Biochemist: The target is a UvrD-helicase domain-containing protein from Gammaproteobacteria: MRFVWDPSDLNPEQAAAVTEPSSIFLIACPGSGKTRTLTYKIAYELSRRTDKRMVVAITYTHRAADEIQERIEDLGVDTSGLWIGTIHAFCLEWILKPYGIYSPELARGYRVIDPYDRERLLERLCAQYKGITHWDCDYYVTETGYQLGCVDTRKHPIIQNVLKEYFKELSSSRQIDFELILWYAYCLMRDRPPIAVLLSRVFSHILVEALLQS

The starting design is a 72-residue minibinder: MKIIYIPNLDDSSGVSKKDKDELLKKLDKAKNLDEFIAILKEFVEKYGDMRILEKLVIILRIANQISEAISQ

Folding the sequences together gives this model.
Amino acid sequence: MRFVWDPSDLNPEQAAAVTEPSSIFLIACPGSGKTRTLTYKIAYELSRRTDKRMVVAITYTHRAADEIQERIEDLGVDTSGLWIGTIHAFCLEWILKPYGIYSPELARGYRVIDPYDRERLLERLCAQYKGITHWDCDYYVTETGYQLGCVDTRKHPIIQNVLKEYFKELSSSRQIDFELILWYAYCLMRDRPPIAVLLSRVFSHILVEALLQS
Amino acid sequence: MKIIYIPNLDDSSGVSKKDKDELLKKLDKAKNLDEFIAILKEFVEKYGDMRILEKLVIILRIANQISEAISQ
Repeated sequence: MRFVWDPSDLNPEQAAAVTEPSSIFLIACPGSGKTRTLTYKIAYELSRRTDKRMVVAITYTHRAADEIQERIEDLGVDTSGLWIGTIHAFCLEWILKPYGIYSPELARGYRVIDPYDRERLLERLCAQYKGITHWDCDYYVTETGYQLGCVDTRKHPIIQNVLKEYFKELSSSRQIDFELILWYAYCLMRDRPPIAVLLSRVFSHILVEALLQS
Repeated sequence: MKIIYIPNLDDSSGVSKKDKDELLKKLDKAKNLDEFIAILKEFVEKYGDMRILEKLVIILRIANQISEAISQ
């Protein structure tokens, strides 16, 4: 049974996004109506399902995922074919869990390090140096590795040494942190193209909500 | 994968309408995903948070690869 919406709920660009046949990556600013647009897109695709493949929605925050879930339930659409979650939840559930065996770093098993244990590890490693704290060791992954969060570039050589030992310690104890979830998922998809083919047998659409500004 | 940008008329980010319109024109002319990402990175280096963008780029790459496989 097809999902139908009030024409006044969406502008022409939003309506075009809802009926787009392919997967979408929706980039918007706050207040742009992106949550309604994505919600209607999900409902539209769920109502049109012809097989058991899932509609996948990926959001930046847990709050966004919860809001979308609530709105879809209010629309009365059957959600049995929906997976919705954050970027990290998606990577863990659909990439690392089923395909981690193909990663040299993950193949022997892994767990996500507890934030408290992560902090204590970084504190211990930083204690070997003067002029830095574990707060200085923030990092984020990129397509080519990682970048340091610390704005004081004079500290970067020391932080690089700390992070090198940090990654070695994680590896030896078969642990990963949140940034490494993204990194290993990215590497698996890049290095093992058949994974995308396998996922295409499970997903009919992959819908991503992205917020460009801070 | 179709990339859709929905502009916000009530933008208080400090980005001028001229700069926003110029960004949208550049994004429309991007020939491929690599060009699209490069344009976004240049913009975010000036006006945004590169940490957020780098995360979005990673998921964009993953999602696009899956979407292309779905289409085949």

How does it sit?

Structural biologist: Its first strand pairs with the target's strand at Phe25 and Ile27. Its third helix lays Ile59, Ile62 and Ile66 against hydrophobic target residues, including Ile87, Phe90 and Met189. Binder Arg51 forms a salt bridge with target Asp138, as do Lys41 and Arg61 with target Glu143. All structures and binding outcomes here are computed, not measured.

Biochemist: What does N8Q/I52T/Q65L do?

Structural biologist: It is predicted to be harmless but no help, so the start remains the running best. In the binder, loop residue 8 moves from target Cys29 and Pro30 to Ser32, helix residue 52 shifts from target Tyr60 and Ser214 to Leu212 and Gln213, and Leu65 cannot keep glutamine's hydrogen bond to the target's Met189 backbone.

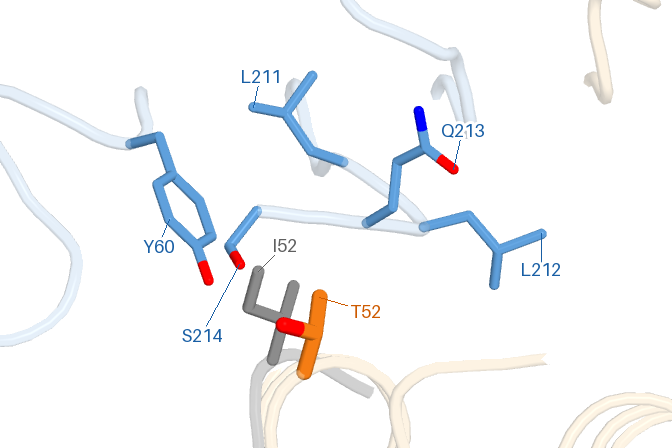
I52T near target Tyr60 and Leu211 to Ser214, with the old side chain gray, the new one orange and target residues blue. The close-ups each come from a single predicted structure, whose polar contacts are dashed; the description keeps to bonds found in a majority of the models.

Biochemist: And F43Y/E54K/L60M?

Structural biologist: The calculation strongly disfavors it. Binder residue 43 has no steady target contact either way, and Met60 still meets target Phe25. Lys54 reverses a charge on the third helix, keeping target Tyr140 but losing Thr142. These modest contact changes don't explain so large a drop.

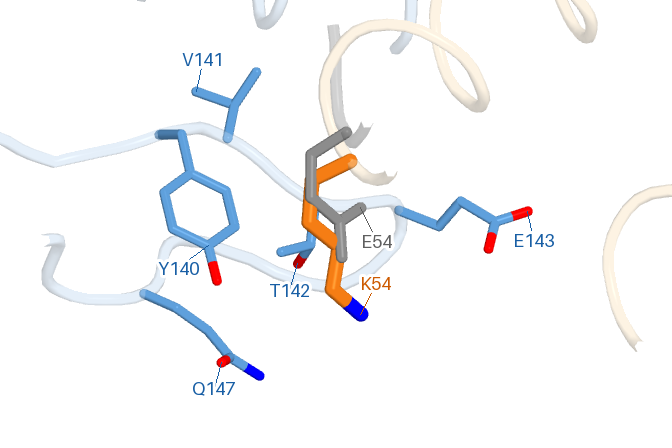
E54K beside target Tyr140, Thr142 and Glu143.

Biochemist: What about L24Q alone?

Structural biologist: Predicted binding is essentially unchanged, and the start stays. This position in the binder's first helix makes no steady target contact as leucine or glutamine, which probably explains the tolerance.

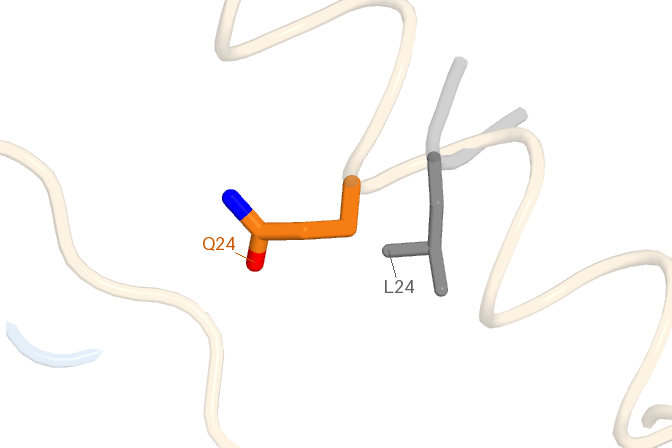
L24Q, with no target residue close enough to draw.

Biochemist: How does M1K/I6D/K55G fare?

Structural biologist: It is predicted to bind worse. Binder Met1 lay against target Ser23, Ile24, Phe25 and Ile206, whereas lysine finds no steady partner. Asp6 loses isoleucine's backbone pairing with target Ile27. Gly55 removes a helix side chain that reached target Tyr60, Ile87, His88 and Leu182. Any of these losses could contribute.

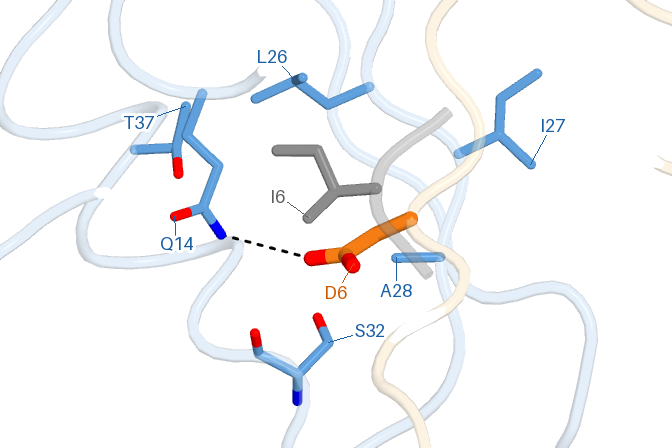
I6D near target Leu26, Ile27, Ala28 and Thr37.

Biochemist: What happens with S12Y?

Structural biologist: This mutation is predicted to be helpful, and the variant becomes the running best. The binder's loop serine had no steady contact. Tyrosine reaches target Gln213 and Ser214 and hydrogen-bonds to the Gln213 backbone, while binder Asp11 gains hydrogen bonds to Ser214. The larger side chain seems to bring this loop into the interface.

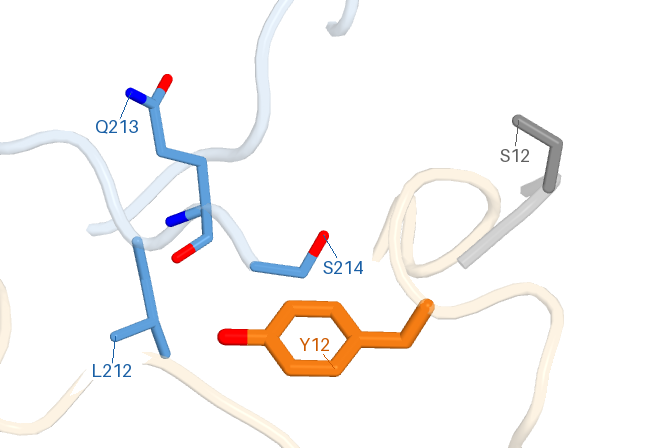
S12Y near target Leu212, Gln213 and Ser214, with the old binder laid onto the new pose.

Biochemist: With Tyr12 in place, what does N8G/D11E/I59T add?

Structural biologist: The calculation is indifferent, so it isn't kept. In the binder's loop, Gly8 gives up target Ser32, and Glu11 loses aspartate's hydrogen bonds to target Ser214, suggesting those are dispensable. On the third helix, the smaller Thr59 still touches target Phe25 and Ile87.

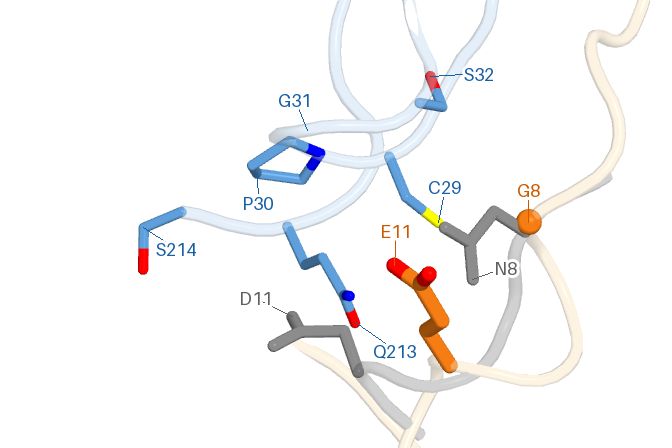
D11E and N8G near target Cys29, Pro30, Ser32, Gln213 and Ser214.

Biochemist: And G48L/I52T/I66N?

Structural biologist: Binding is predicted to be far worse. Binder Ile66 sat among target Phe90, Met189, Leu199 and Ile206, but polar asparagine leaves that hydrophobic pocket for Pro193 and Ala196. Thr52 trades target Gln213 for Tyr60, and Leu48 replaces a loop glycine without finding a partner. I suspect the vacated pocket, since I52T was tolerated earlier, though losing the flexible glycine could also hurt.

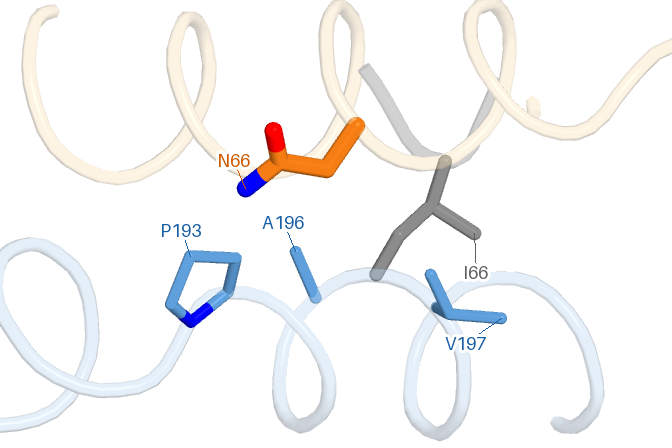
I66N near target Pro193, Ala196 and Val197, with the old binder laid onto the new pose.

Biochemist: What does I6Q do by itself?

Structural biologist: It comes out neutral in the calculation and isn't adopted. Just past the binder's strand, glutamine loses the backbone pairing with target Ile27 but hydrogen-bonds to target Glu13 and Lys34. The exchange may roughly balance.

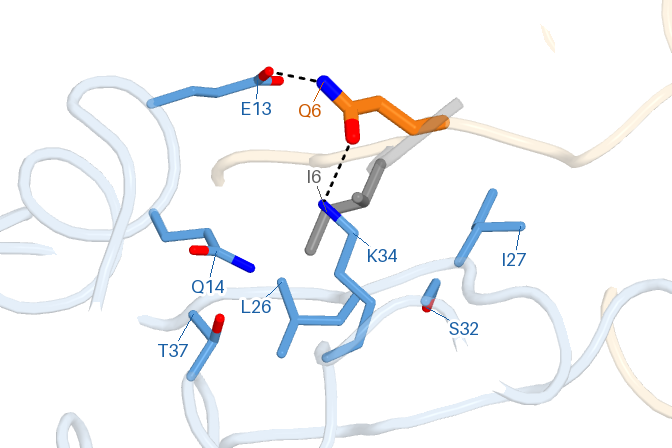
I6Q among target Glu13, Ile27 and Lys34.

Biochemist: How about I4L/L40V/V44I?

Structural biologist: The variant is predicted to be very harmful. Binder Leu4 keeps isoleucine's strand pairing and its contacts with target Ala17, Ile24 and Leu26. Residues 40 and 44, in the binder's second helix, lose only glancing contacts, and binder Ile6 no longer pairs with target Ile27. That hardly accounts for the drop. Altered packing within the binder is one possibility.

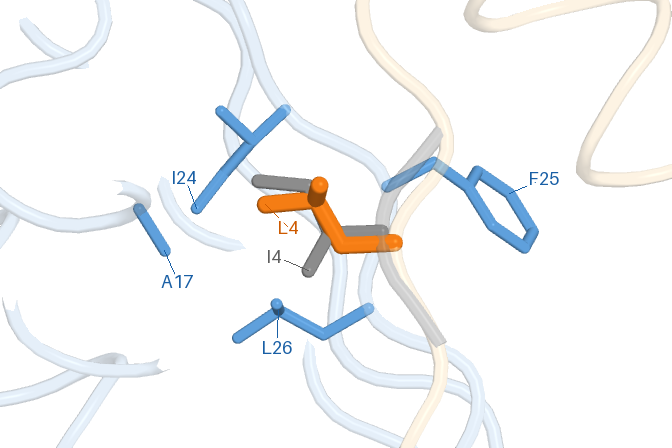
I4L against target Ala17, Ile24, Phe25 and Leu26.

Biochemist: What if the hydroxyl comes off, with Y12F?

Structural biologist: That is predicted to be harmless, without a gain, so tyrosine stays. Binder Phe12 loses the hydrogen bond to the target's Gln213 backbone but rests against Leu212 and Gln213. I infer that the ring matters more than the hydroxyl.

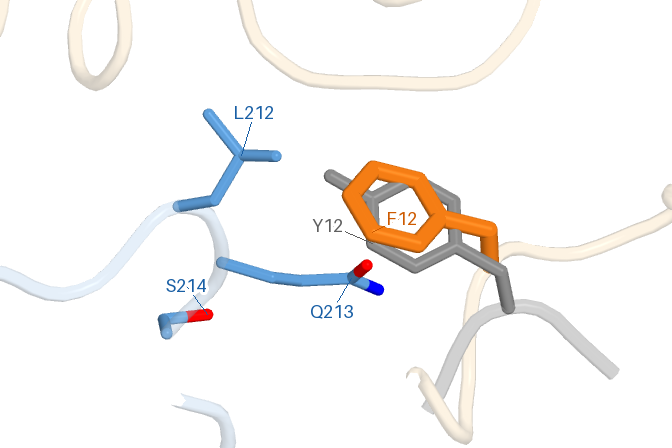
Y12F beside target Leu212, Gln213 and Ser214.

Biochemist: And Q65L on its own?

Structural biologist: Predicted binding stays level, and so the running best stands. On the binder's third helix, leucine gives up target Ala196 and the hydrogen bond to the Met189 backbone, yet still lies against Met189. Nonpolar contact apparently suffices there.

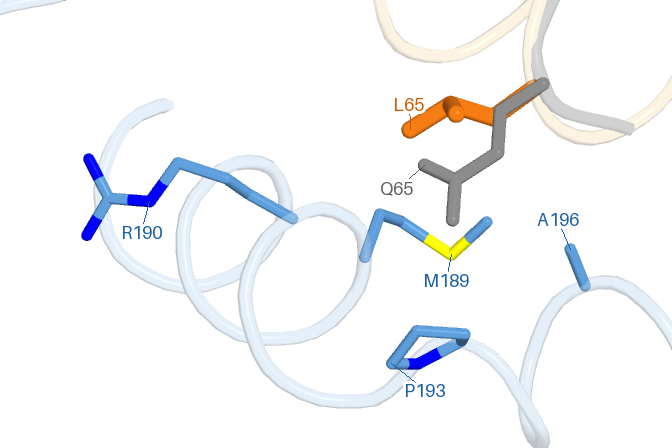
Q65L near target Met189, Arg190, Pro193 and Ala196.

Biochemist: What comes of Y5F/I6Q/I59T?

Structural biologist: The calculation favors it, making it the running best. On the binder's strand, Phe5 keeps target Ile27 and adds Leu212, which binder Pro7 now also touches. Gln6 retains the backbone pairing with target Ile27 and meets Leu26, while Thr59 keeps target Phe25 and Ile87. Extra packing around Leu212 may be the reason. Still, although I6Q and I59T appeared in neutral variants, Y5F is never seen alone, so no single mutation gets the credit.

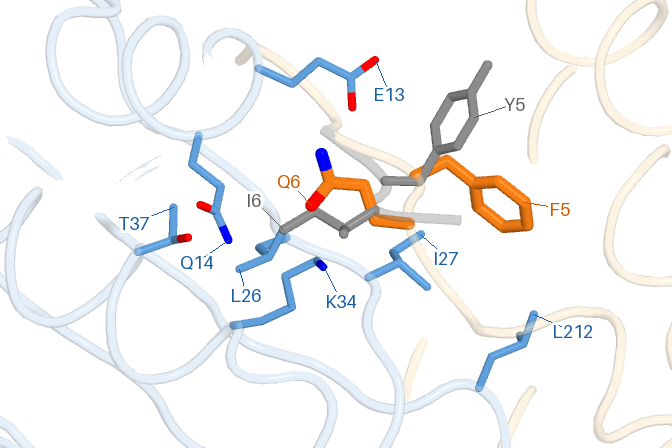
I6Q and Y5F near target Leu26, Ile27 and Leu212.

Biochemist: Does Q65L behave differently on this background?

Structural biologist: No, it again makes no real difference to predicted binding and is left out. Binder Leu65 keeps its contact with target Met189 while losing the hydrogen bond and target Ala196, just as before.

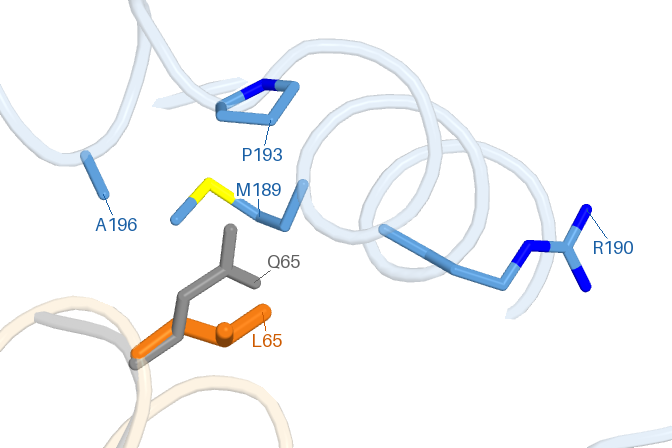
Q65L beside target Met189 and Ala196.

Biochemist: What about I3Y/E54F/R61H?

Structural biologist: That combination is disfavored by the calculation. Binder Tyr3 settles against target Phe25, which isoleucine only brushed, and Phe54 keeps target Tyr140 and Thr142 while removing a negative charge near Glu143. His61 replaces arginine's salt bridge to target Glu143 with a hydrogen bond. Mostly uncharged histidine is plausibly a poorer partner for that acid, but the three effects can't be separated.

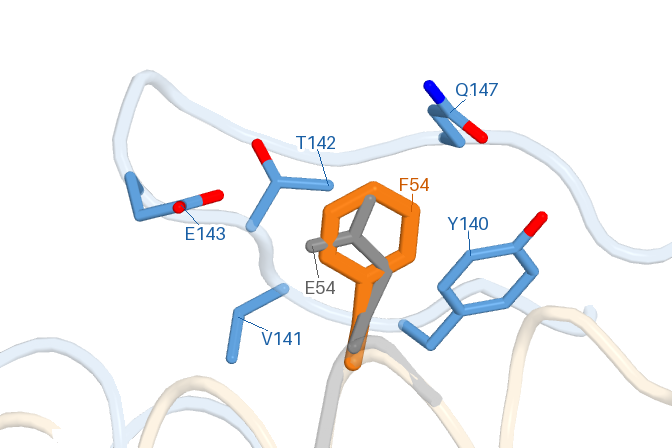
E54F near target Tyr140, Thr142 and Glu143.

Biochemist: And L60Q?

Structural biologist: It is predicted to bind worse and isn't kept. This residue of the binder's third helix touches target Phe25 before and after, but a polar amide probably suits the aromatic ring less well than leucine does. Elsewhere, binder Pro7 and Tyr12 lose their packing against target Leu212, and binder Lys41 loses its salt bridge to target Glu143.

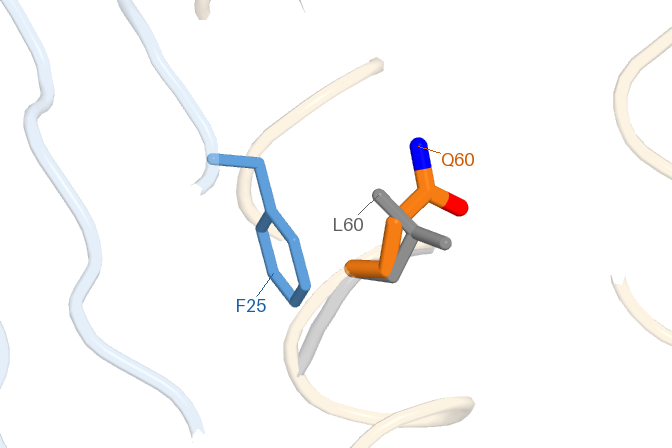
L60Q beside target Phe25.

Biochemist: Which design is best overall?

Structural biologist: The one carrying Y5F/I6Q/S12Y/I59T, which has a confidently modelled interface and is predicted to bind better than the start: MKIIFQPNLDDYSGVSKKDKDELLKKLDKAKNLDEFIAILKEFVEKYGDMRILEKLVITLRIANQISEAISQ

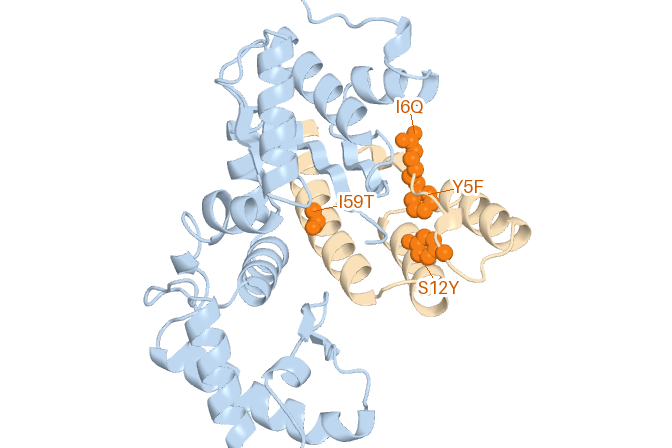
The whole final complex, with the target pale blue, the binder pale orange and side chains that differ from the start as orange spheres.

Biochemist: So what does this target want from a binder?

Structural biologist: The predictions favor a strand paired with target Phe25 and Ile27, alongside a helix with hydrophobic side chains: binder Leu60 against target Phe25, Ile62 against Tyr186 and Met189, and Ile66 in the pocket by Phe90 and Leu199. They favor an aromatic ring at binder position 12, beside target Leu212 and Gln213, and the best design also packs Phe5 against Leu212. It keeps positive residues facing target Asp138 and Glu143. Binder position 65 accepts glutamine or leucine, and 59 accepts isoleucine or threonine.

The clearest thing to avoid is glutamine at binder position 60. On evidence from combined mutations only, the predictions also argue against a polar residue at 66, losing Arg61 or Glu54, stripping the contacts of Met1, residue 6 and Lys55, and assuming that conservative swaps at 4, 40 and 44 are safe.